# A minibinder for an Actinomycetota exo-alpha-sialidase

Target sequence: MVPEPPVLSLPRLVAAASSGSTVVAVLALRPPLAVSHDAGLTWRESGRGLPAGRAVAIADDDPDTILYAARNRLYLSRDGGRFWQAVAVELPEIEAVALIG

Starting binder: DIRLRRLFNDPGEDPELILFFYLESPDSDEEERIVVRLRQIFRSLGVSENDYRMFEAKIKDGDNGPVFVVEVSDEEAVEKVRDEFERFLEEQ

Predicted structure:
Amino acid sequence: MVPEPPVLSLPRLVAAASSGSTVVAVLALRPPLAVSHDAGLTWRESGRGLPAGRAVAIADDDPDTILYAARNRLYLSRDGGRFWQAVAVELPEIEAVALIG
Amino acid sequence: DIRLRRLFNDPGEDPELILFFYLESPDSDEEERIVVRLRQIFRSLGVSENDYRMFEAKIKDGDNGPVFVVEVSDEEAVEKVRDEFERFLEEQ
């Protein structure tokens, strides 16, 4: 059950995405990501070493699959934000990412 | 016009990621047609809908359309998907 819209009390919150009870938040901090598996009640750091970014998306049917965009780079996790791999191409600056349903 | 860019993971790296990039109109009809075509390619290759995910990344430059990011979990399908996407690109 999700209470009346939870205010994410994370510091320097930039963006967030959710899939089921998994929430991924982008922070203007280092490391730039935080992940919750209990709908925002507890959080753990994610993305150590990754650059600051502004956009994140998560697969609706698989909360382990997360795409994170930081400026001109994309990073993919397949394990809920525990490990991230760089997509090996440089793009123009990325404004947003979204799952295609 | 669509200009597609793609990424392949080298052998020994983690998963198969295919990146589309196109530089024409952000026309939603064109984007939908591309999504339909990509799903048809996966279907023709026998790749289950559970074995791939598609994302779009919007480029800050307003003249560029979205970049499509396709994650494929079926290692055996990666080479075929790559070949079909390259062919799709050449047709654009």

All structures and outcomes here are computed rather than measured, with each edit's effect inferred from how favorably the predicted interface is rated.

## The second strand and its adjoining loop

With K58R, computed binding goes down against the reference, the best design so far, which at this point is the starting binder. Lys58, in the binder's second strand, forms backbone hydrogen bonds with the target's Glu95 and Ala96, and arginine keeps them. The binder's Arg53 loses touch with the target's Ala59, but this distant change offers no clear explanation.

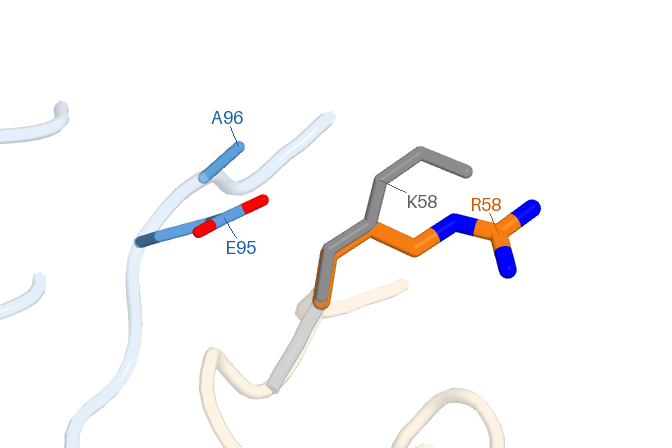
K58R beside the target's Glu95 and Ala96, with the old side chain gray, the new one orange and target residues blue. The close-ups each come from a single predicted structure, whose polar contacts are dashed; the description keeps to bonds found in a majority of the models.

R53Y makes a poorer predicted binder. Arg53, in the same strand, lies against the target's Ala59, Asp62 and Thr65 and forms salt bridges with Asp61 and Asp62. Neutral tyrosine cannot pair with these charges, and instead meets the target's Leu76 and hydrogen-bonds to Arg78. The binder repositions, and its Phe55 loses part of its packing, suggesting that the salt bridges help seat the strand.

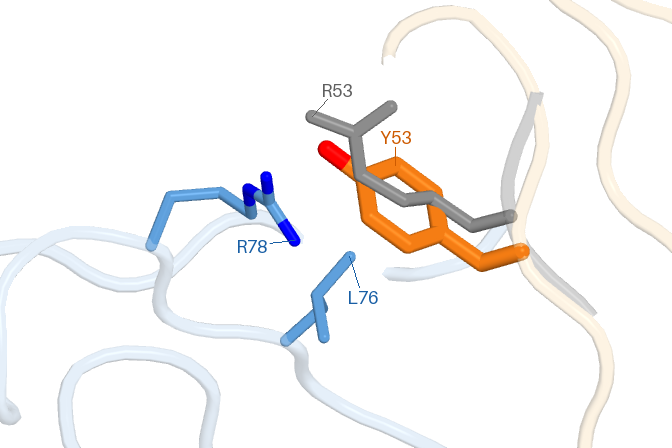
R53Y near the target's Leu76 and Arg78, with the old binder laid onto the new pose.

Computed binding also goes down with E56D+A57L. Like the glutamate before it, the binder's Asp56 forms a backbone hydrogen bond with the target's Ala98 and touches Ile100. The binder's Ala57 only grazes the target, whereas leucine reaches Leu74 and Val97. Meanwhile, the binder's Phe55 and Val69 lose the target's Thr65 and Leu67, respectively. Leucine may crowd its neighbors, though the two edits cannot be judged separately.

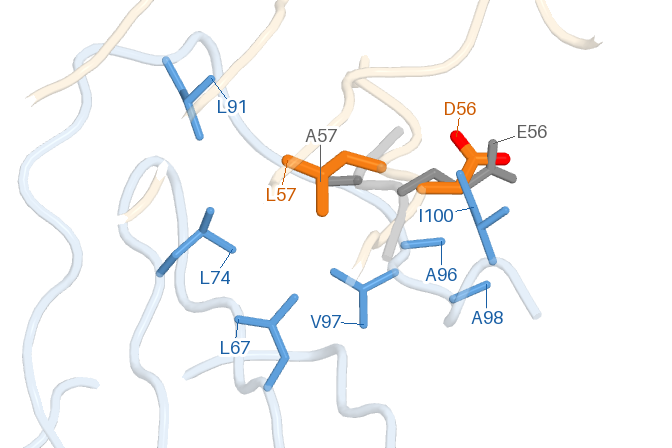
E56D+A57L among target residues including Leu74, Val97, Ala98 and Ile100.

E56F is a far poorer predicted binder. Phenylalanine retains the backbone bond to the target's Ala98 and the contact with Ile100, but the binder's Arg53 and Phe55 both lose packing. Although this patch is nonpolar, a broad ring may fit it only by disturbing the rest of the strand.

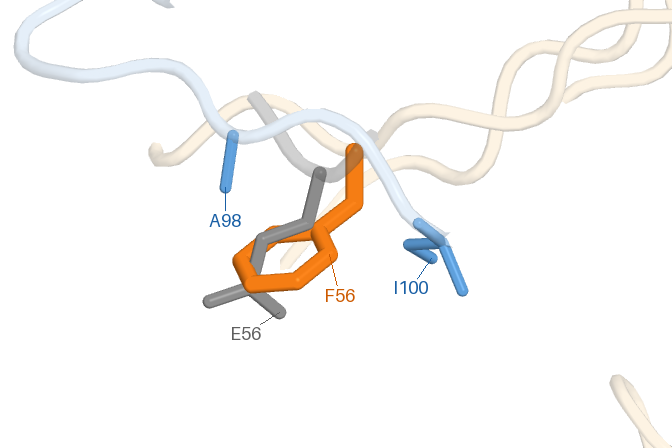
E56F beside the target's Ala98 and Ile100.

For K60E, computed binding goes down sharply. Lys60, in the loop after the binder's second strand, rests against the target's Glu93 and holds it by both a backbone hydrogen bond and a salt bridge. With glutamate, the binder cannot be placed reliably. Repulsion between like charges is a plausible cause.

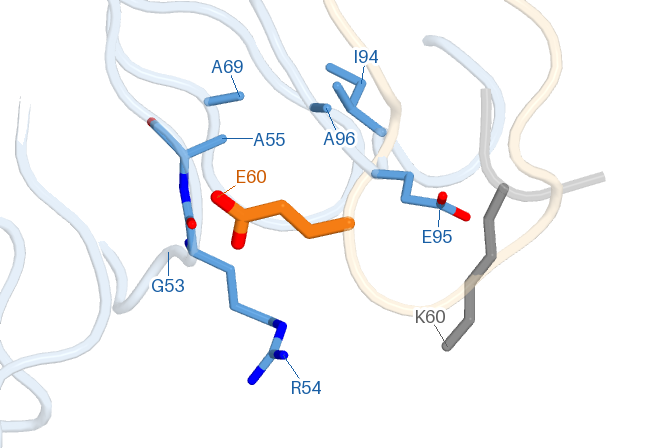
K60E laid onto the earlier design's pose, near target residues including Ile94, Glu95 and Ala96.

L7W+F55V gives a poorer predicted binder. The binder's loop residue Leu7 touches the target's Val89, a contact tryptophan does not sustain. The binder's Phe55 spans a largely nonpolar patch formed by the target's Ala57, Thr65, Leu67, Ala98 and Leu99, of which the smaller valine reaches only Leu67. The binder moves, and Val35 and Arg39 in its first helix release the target's Ile100 and Gly101. Either edit could contribute.

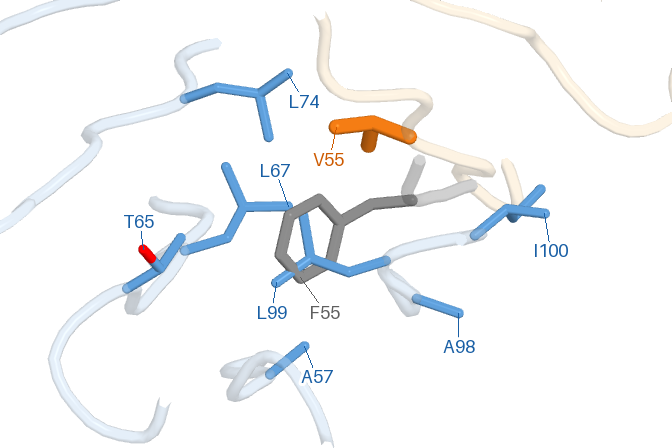
F55V amid target residues including Ala57, Thr65, Leu67, Ala98 and Leu99.

## The first and third strands and a nearby loop

D14E leaves computed binding about level. Asp14, in a binder loop, only brushes the target's Gln85, and glutamate finds no lasting partner. With the charge preserved and little contact at stake, the edit offers no advantage, and the starting binder remains the reference.

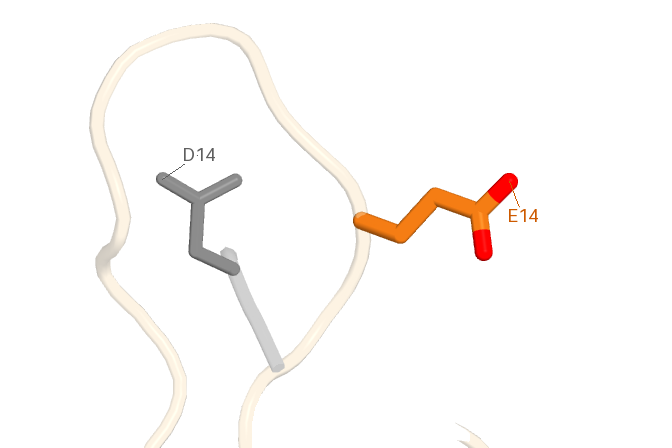
D14E with the old binder laid onto the new pose and no target residue close enough to draw.

Computed binding goes down steeply with L17V+V69A. Position 17, in the binder's first strand, has no consistent target contact with either side chain. Val69, in its third strand, leans on the target's Leu67, which alanine no longer reaches, and the binder's Arg53 and Phe55 also lose packing. Removing nonpolar bulk may weaken the interface, the binder's own fold, or both.

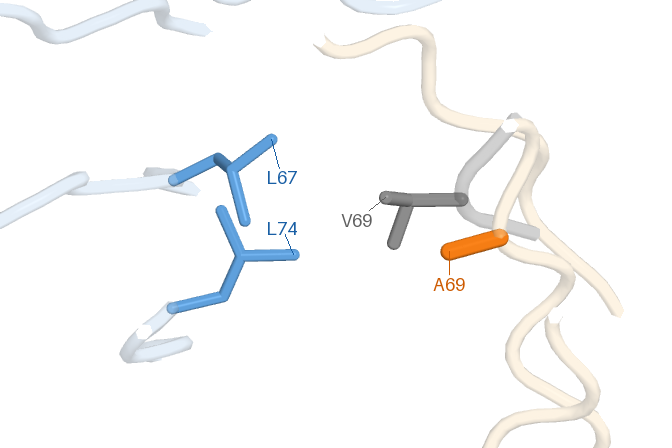
V69A near the target's Leu67 and Leu74.

Y22L is a better predicted binder. Neither tyrosine nor leucine at this first-strand position stays in contact with the target, so the effect is probably indirect. The binder's Glu13 now meets the target's Ala88 and its Leu19 meets Val87, although its Lys60 loses the salt bridge to Glu93. Leucine may let the first strand and nearby loop settle closer to the target. This variant becomes the reference.

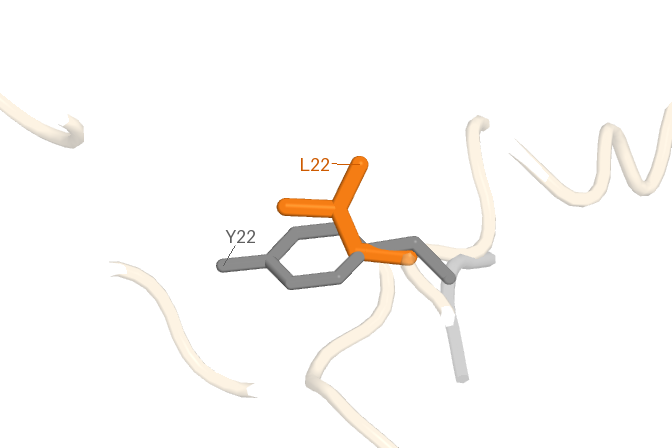
Y22L, with no target residue close enough to draw.

## The strand pairing and its nonpolar neighbors

On the new reference, K58R again makes computed binding go down. The backbone bonds to the target's Glu95 and Ala96 persist, and the binder's Leu7 picks up Val89. However, the binder's Glu13, Glu16 and Arg39 lose their links to the target's Ala88, Arg78 and Gly101, respectively. Lysine is preferred in both backgrounds, for reasons its own contacts do not reveal.

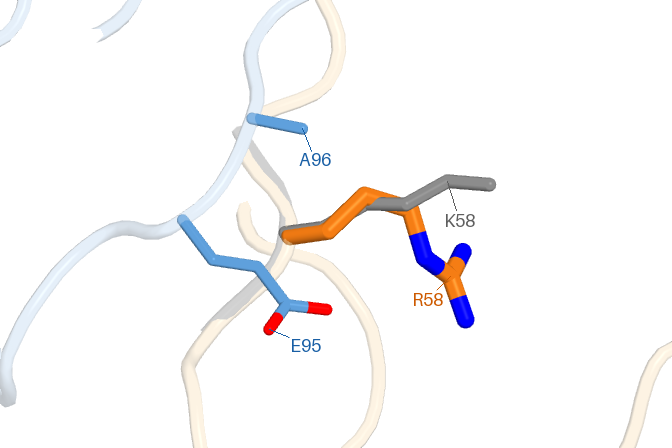
K58R beside the target's Glu95 and Ala96.

F55I yields a much poorer predicted binder. Of the target patch that phenylalanine covers, isoleucine retains only Leu67. The binder slides, bringing its Phe20 against the target's Val89 and Leu91 while its Leu17 and Leu19 leave Val87. Being hydrophobic is apparently not enough here: the reach and flat face of the ring seem to matter.

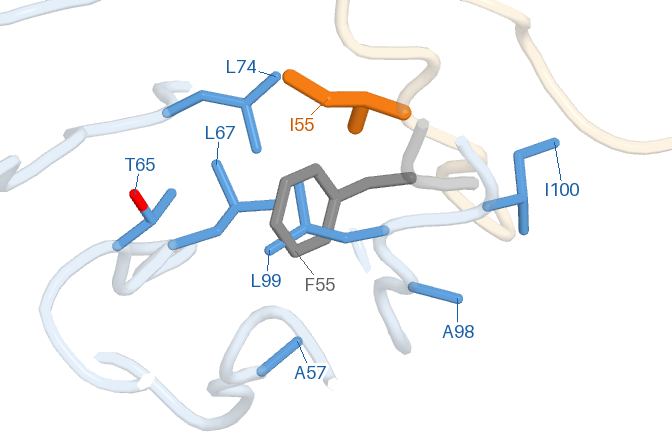
F55I among target residues including Ala57, Thr65, Leu67, Ala98 and Leu99.

With F55M+K58R, computed binding goes down. The binder's Met55 touches the target's Leu67 and Val87 but leaves the rest of phenylalanine's patch, while Arg58 keeps the usual backbone bonds. The binder settles differently, gaining a backbone bond from its Met54 to the target's Gly101 and losing the salt bridge from its Glu16 to Arg78. Since K58R is unfavorable alone, methionine's share is uncertain.

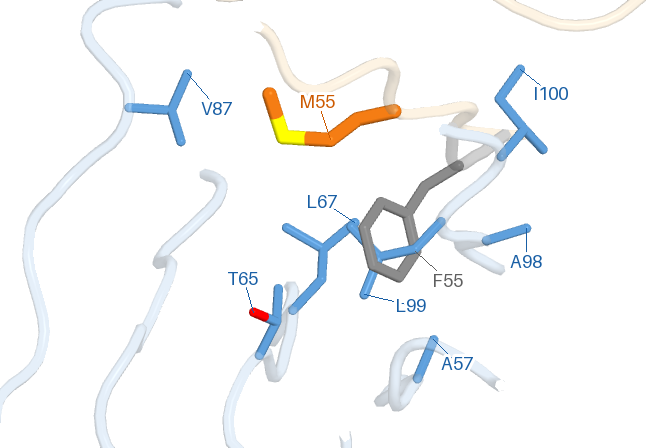
F55M near target residues including Leu67 and Val87.

I59W is a markedly poorer predicted binder. Ile59, at the end of the binder's second strand, sits against the target's Pro92, and so does tryptophan. Only the contact between the binder's Glu13 and the target's Ala88 disappears, which hardly explains so large a drop. The bulky ring may be difficult to accommodate.

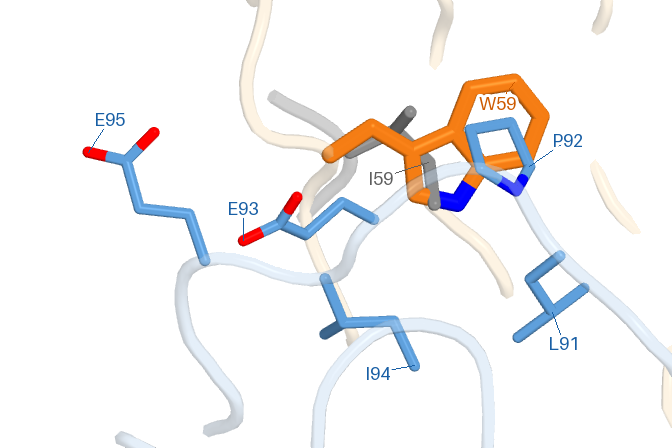
I59W beside the target's Leu91, Pro92 and Glu93.

Computed binding goes far down with F68Q. Phe68, in the binder's third strand, lies against the target's Ile100, as do the binder's Val35 and Met54. With glutamine, the prediction gives no dependable arrangement of the complex. A polar amide probably disrupts this hydrophobic cluster and may also unsettle the binder's core.

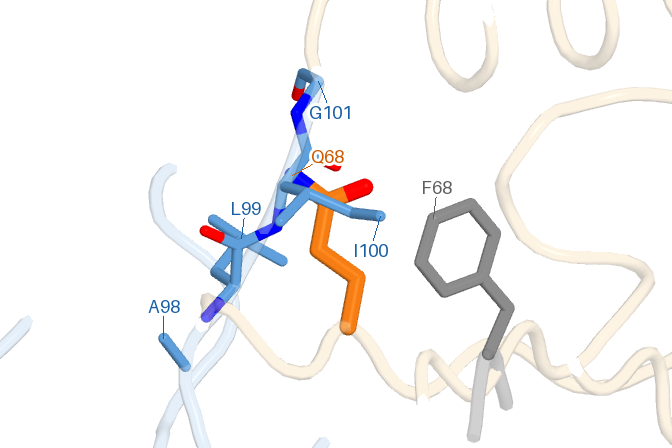
F68Q laid onto the earlier design's pose, near the target's Ala98, Leu99, Ile100 and Gly101.

For E56I+K60R, computed binding goes up. The binder's Ile56 keeps the backbone bond to the target's Ala98 and the contact with Ile100, and adds packing against Ala98. Isoleucine is compact, nonpolar and well suited to strands. The binder's Arg60 keeps lysine's contacts with the target's Glu93 and restores the salt bridge, while its Met54 gains contact with Gly101. Either edit or both may be responsible, and the pair joins Y22L in the reference.

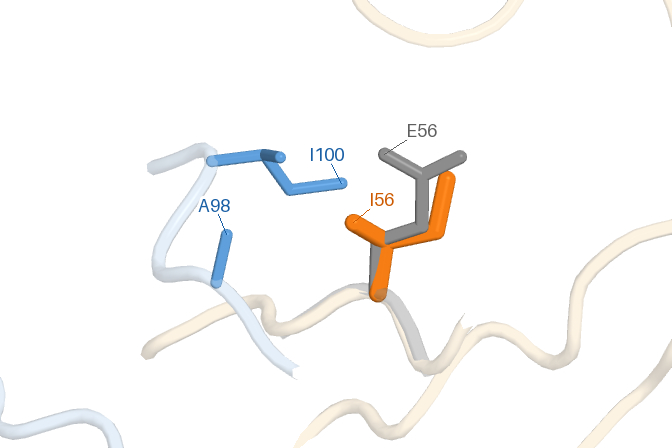
E56I beside the target's Ala98 and Ile100.

E13R+I56Y makes a far poorer predicted binder. The binder's loop position 13 touches the target's Ala88 with either charge. Tyr56 keeps the backbone bond and the contact with the target's Ile100 but gives up isoleucine's packing against Ala98, and the binder's Met54 loses its packing against Gly101. Together with E56F, this suggests that rings suit position 56 badly, though the charge reversal may contribute.

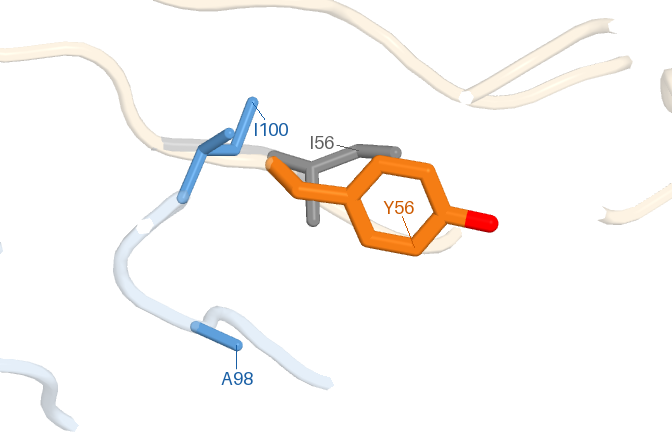
I56Y beside the target's Ala98 and Ile100.

Applied to this reference, F55I sends computed binding sharply down once more. Isoleucine reaches the target's Leu67 and Leu99 but misses Ala57, Thr65 and Ala98. The binder is again displaced, with its Glu13 and Asp14 losing the target's Ala88 and its Leu19 losing Val87. The new residues at 56 and 60 evidently do not compensate for the missing ring.

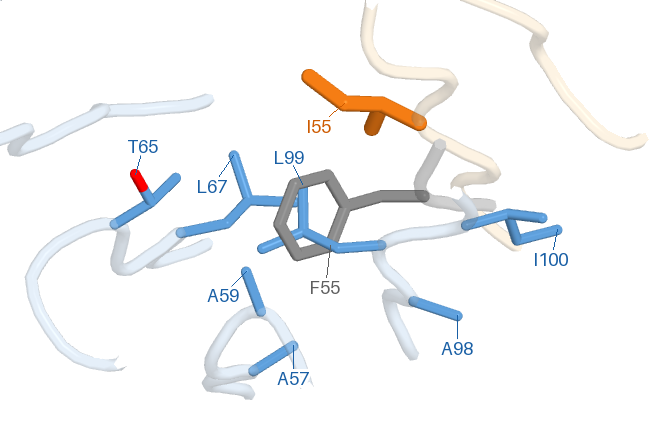
F55I among target residues including Ala57, Thr65, Leu67, Ala98 and Leu99.

## Contacts with the target's loops

D14S+V47I is a poorer predicted binder. In the current reference, the binder's Asp14 nestles against the target's Ala88 and hydrogen-bonds to its backbone, whereas the shorter serine only skims Gln85 through Ala88. The binder's loop position 47 makes no persistent target contact as valine or isoleucine. The lost hydrogen bond is a plausible cause, but an internal effect of V47I cannot be excluded.

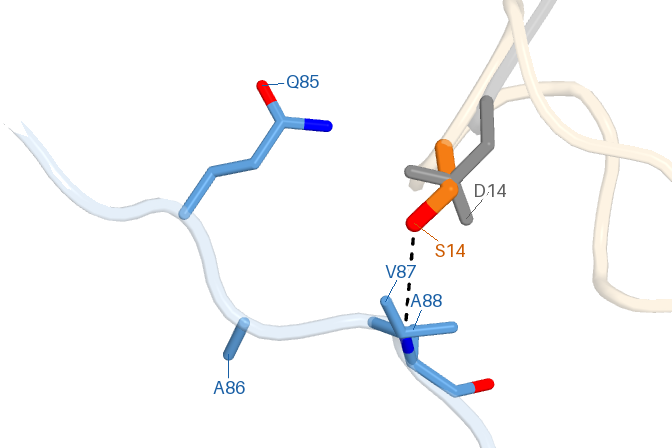
D14S near the target's Gln85, Ala86, Val87 and Ala88.

With R53I, computed binding goes down by a wide margin. Arginine's salt bridges to the target's Asp61 and Asp62 vanish, and isoleucine, like tyrosine earlier, lies against Leu76 and Arg78 instead. As the binder moves, its Glu13 and Asp14 release the target's Ala88, and its Glu16 loses the salt bridge to Arg78. Both neutral replacements point to a need for a long, positive side chain.

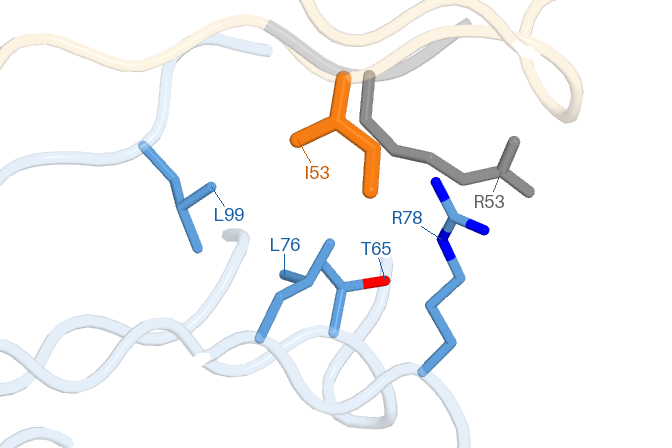
R53I near the target's Leu76 and Arg78, with the old binder laid onto the new pose.

## The complete interface

The best design overall carries Y22L+E56I+K60R. It is a far better predicted binder than the start, and its interface is modelled with confidence.

Final binder: DIRLRRLFNDPGEDPELILFFLLESPDSDEEERIVVRLRQIFRSLGVSENDYRMFIAKIRDGDNGPVFVVEVSDEEAVEKVRDEFERFLEEQ

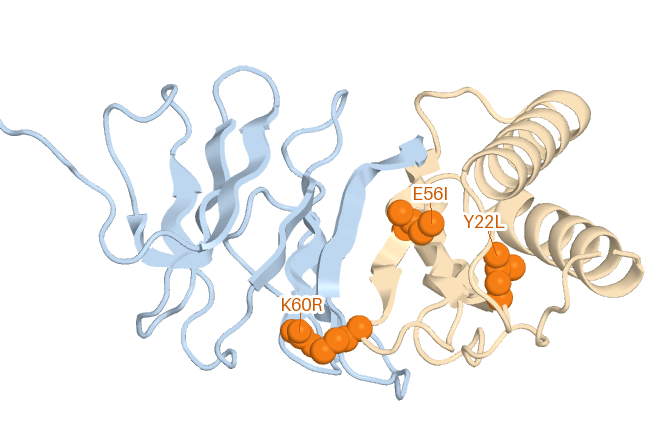
The whole final complex, with the target pale blue, the binder pale orange and side chains that differ from the start as orange spheres.

The predictions favor a binder whose second strand pairs, backbone to backbone, with the target's stretch from Glu93 to Gly101. Positive residues flank this pairing: the binder's Arg53 faces the target's Asp61 and Asp62, and arginine or lysine at 60 faces Glu93. Between them, the preferred binder residues are phenylalanine at 55 for the patch around the target's Leu67, a compact nonpolar residue such as isoleucine at 56, lysine at 58 and isoleucine at 59.

Around that strand, the favored design keeps the binder's Phe68 against the target's Ile100, Val69 against Leu67, and Asp14 at the backbone of Ala88. Leucine at binder position 22 appears to help indirectly. The predictions argue against neutral residues at binder position 53, aliphatic replacements at 55, large rings at 56 or 59, arginine at 58, a negative charge at 60 and a polar residue at 68.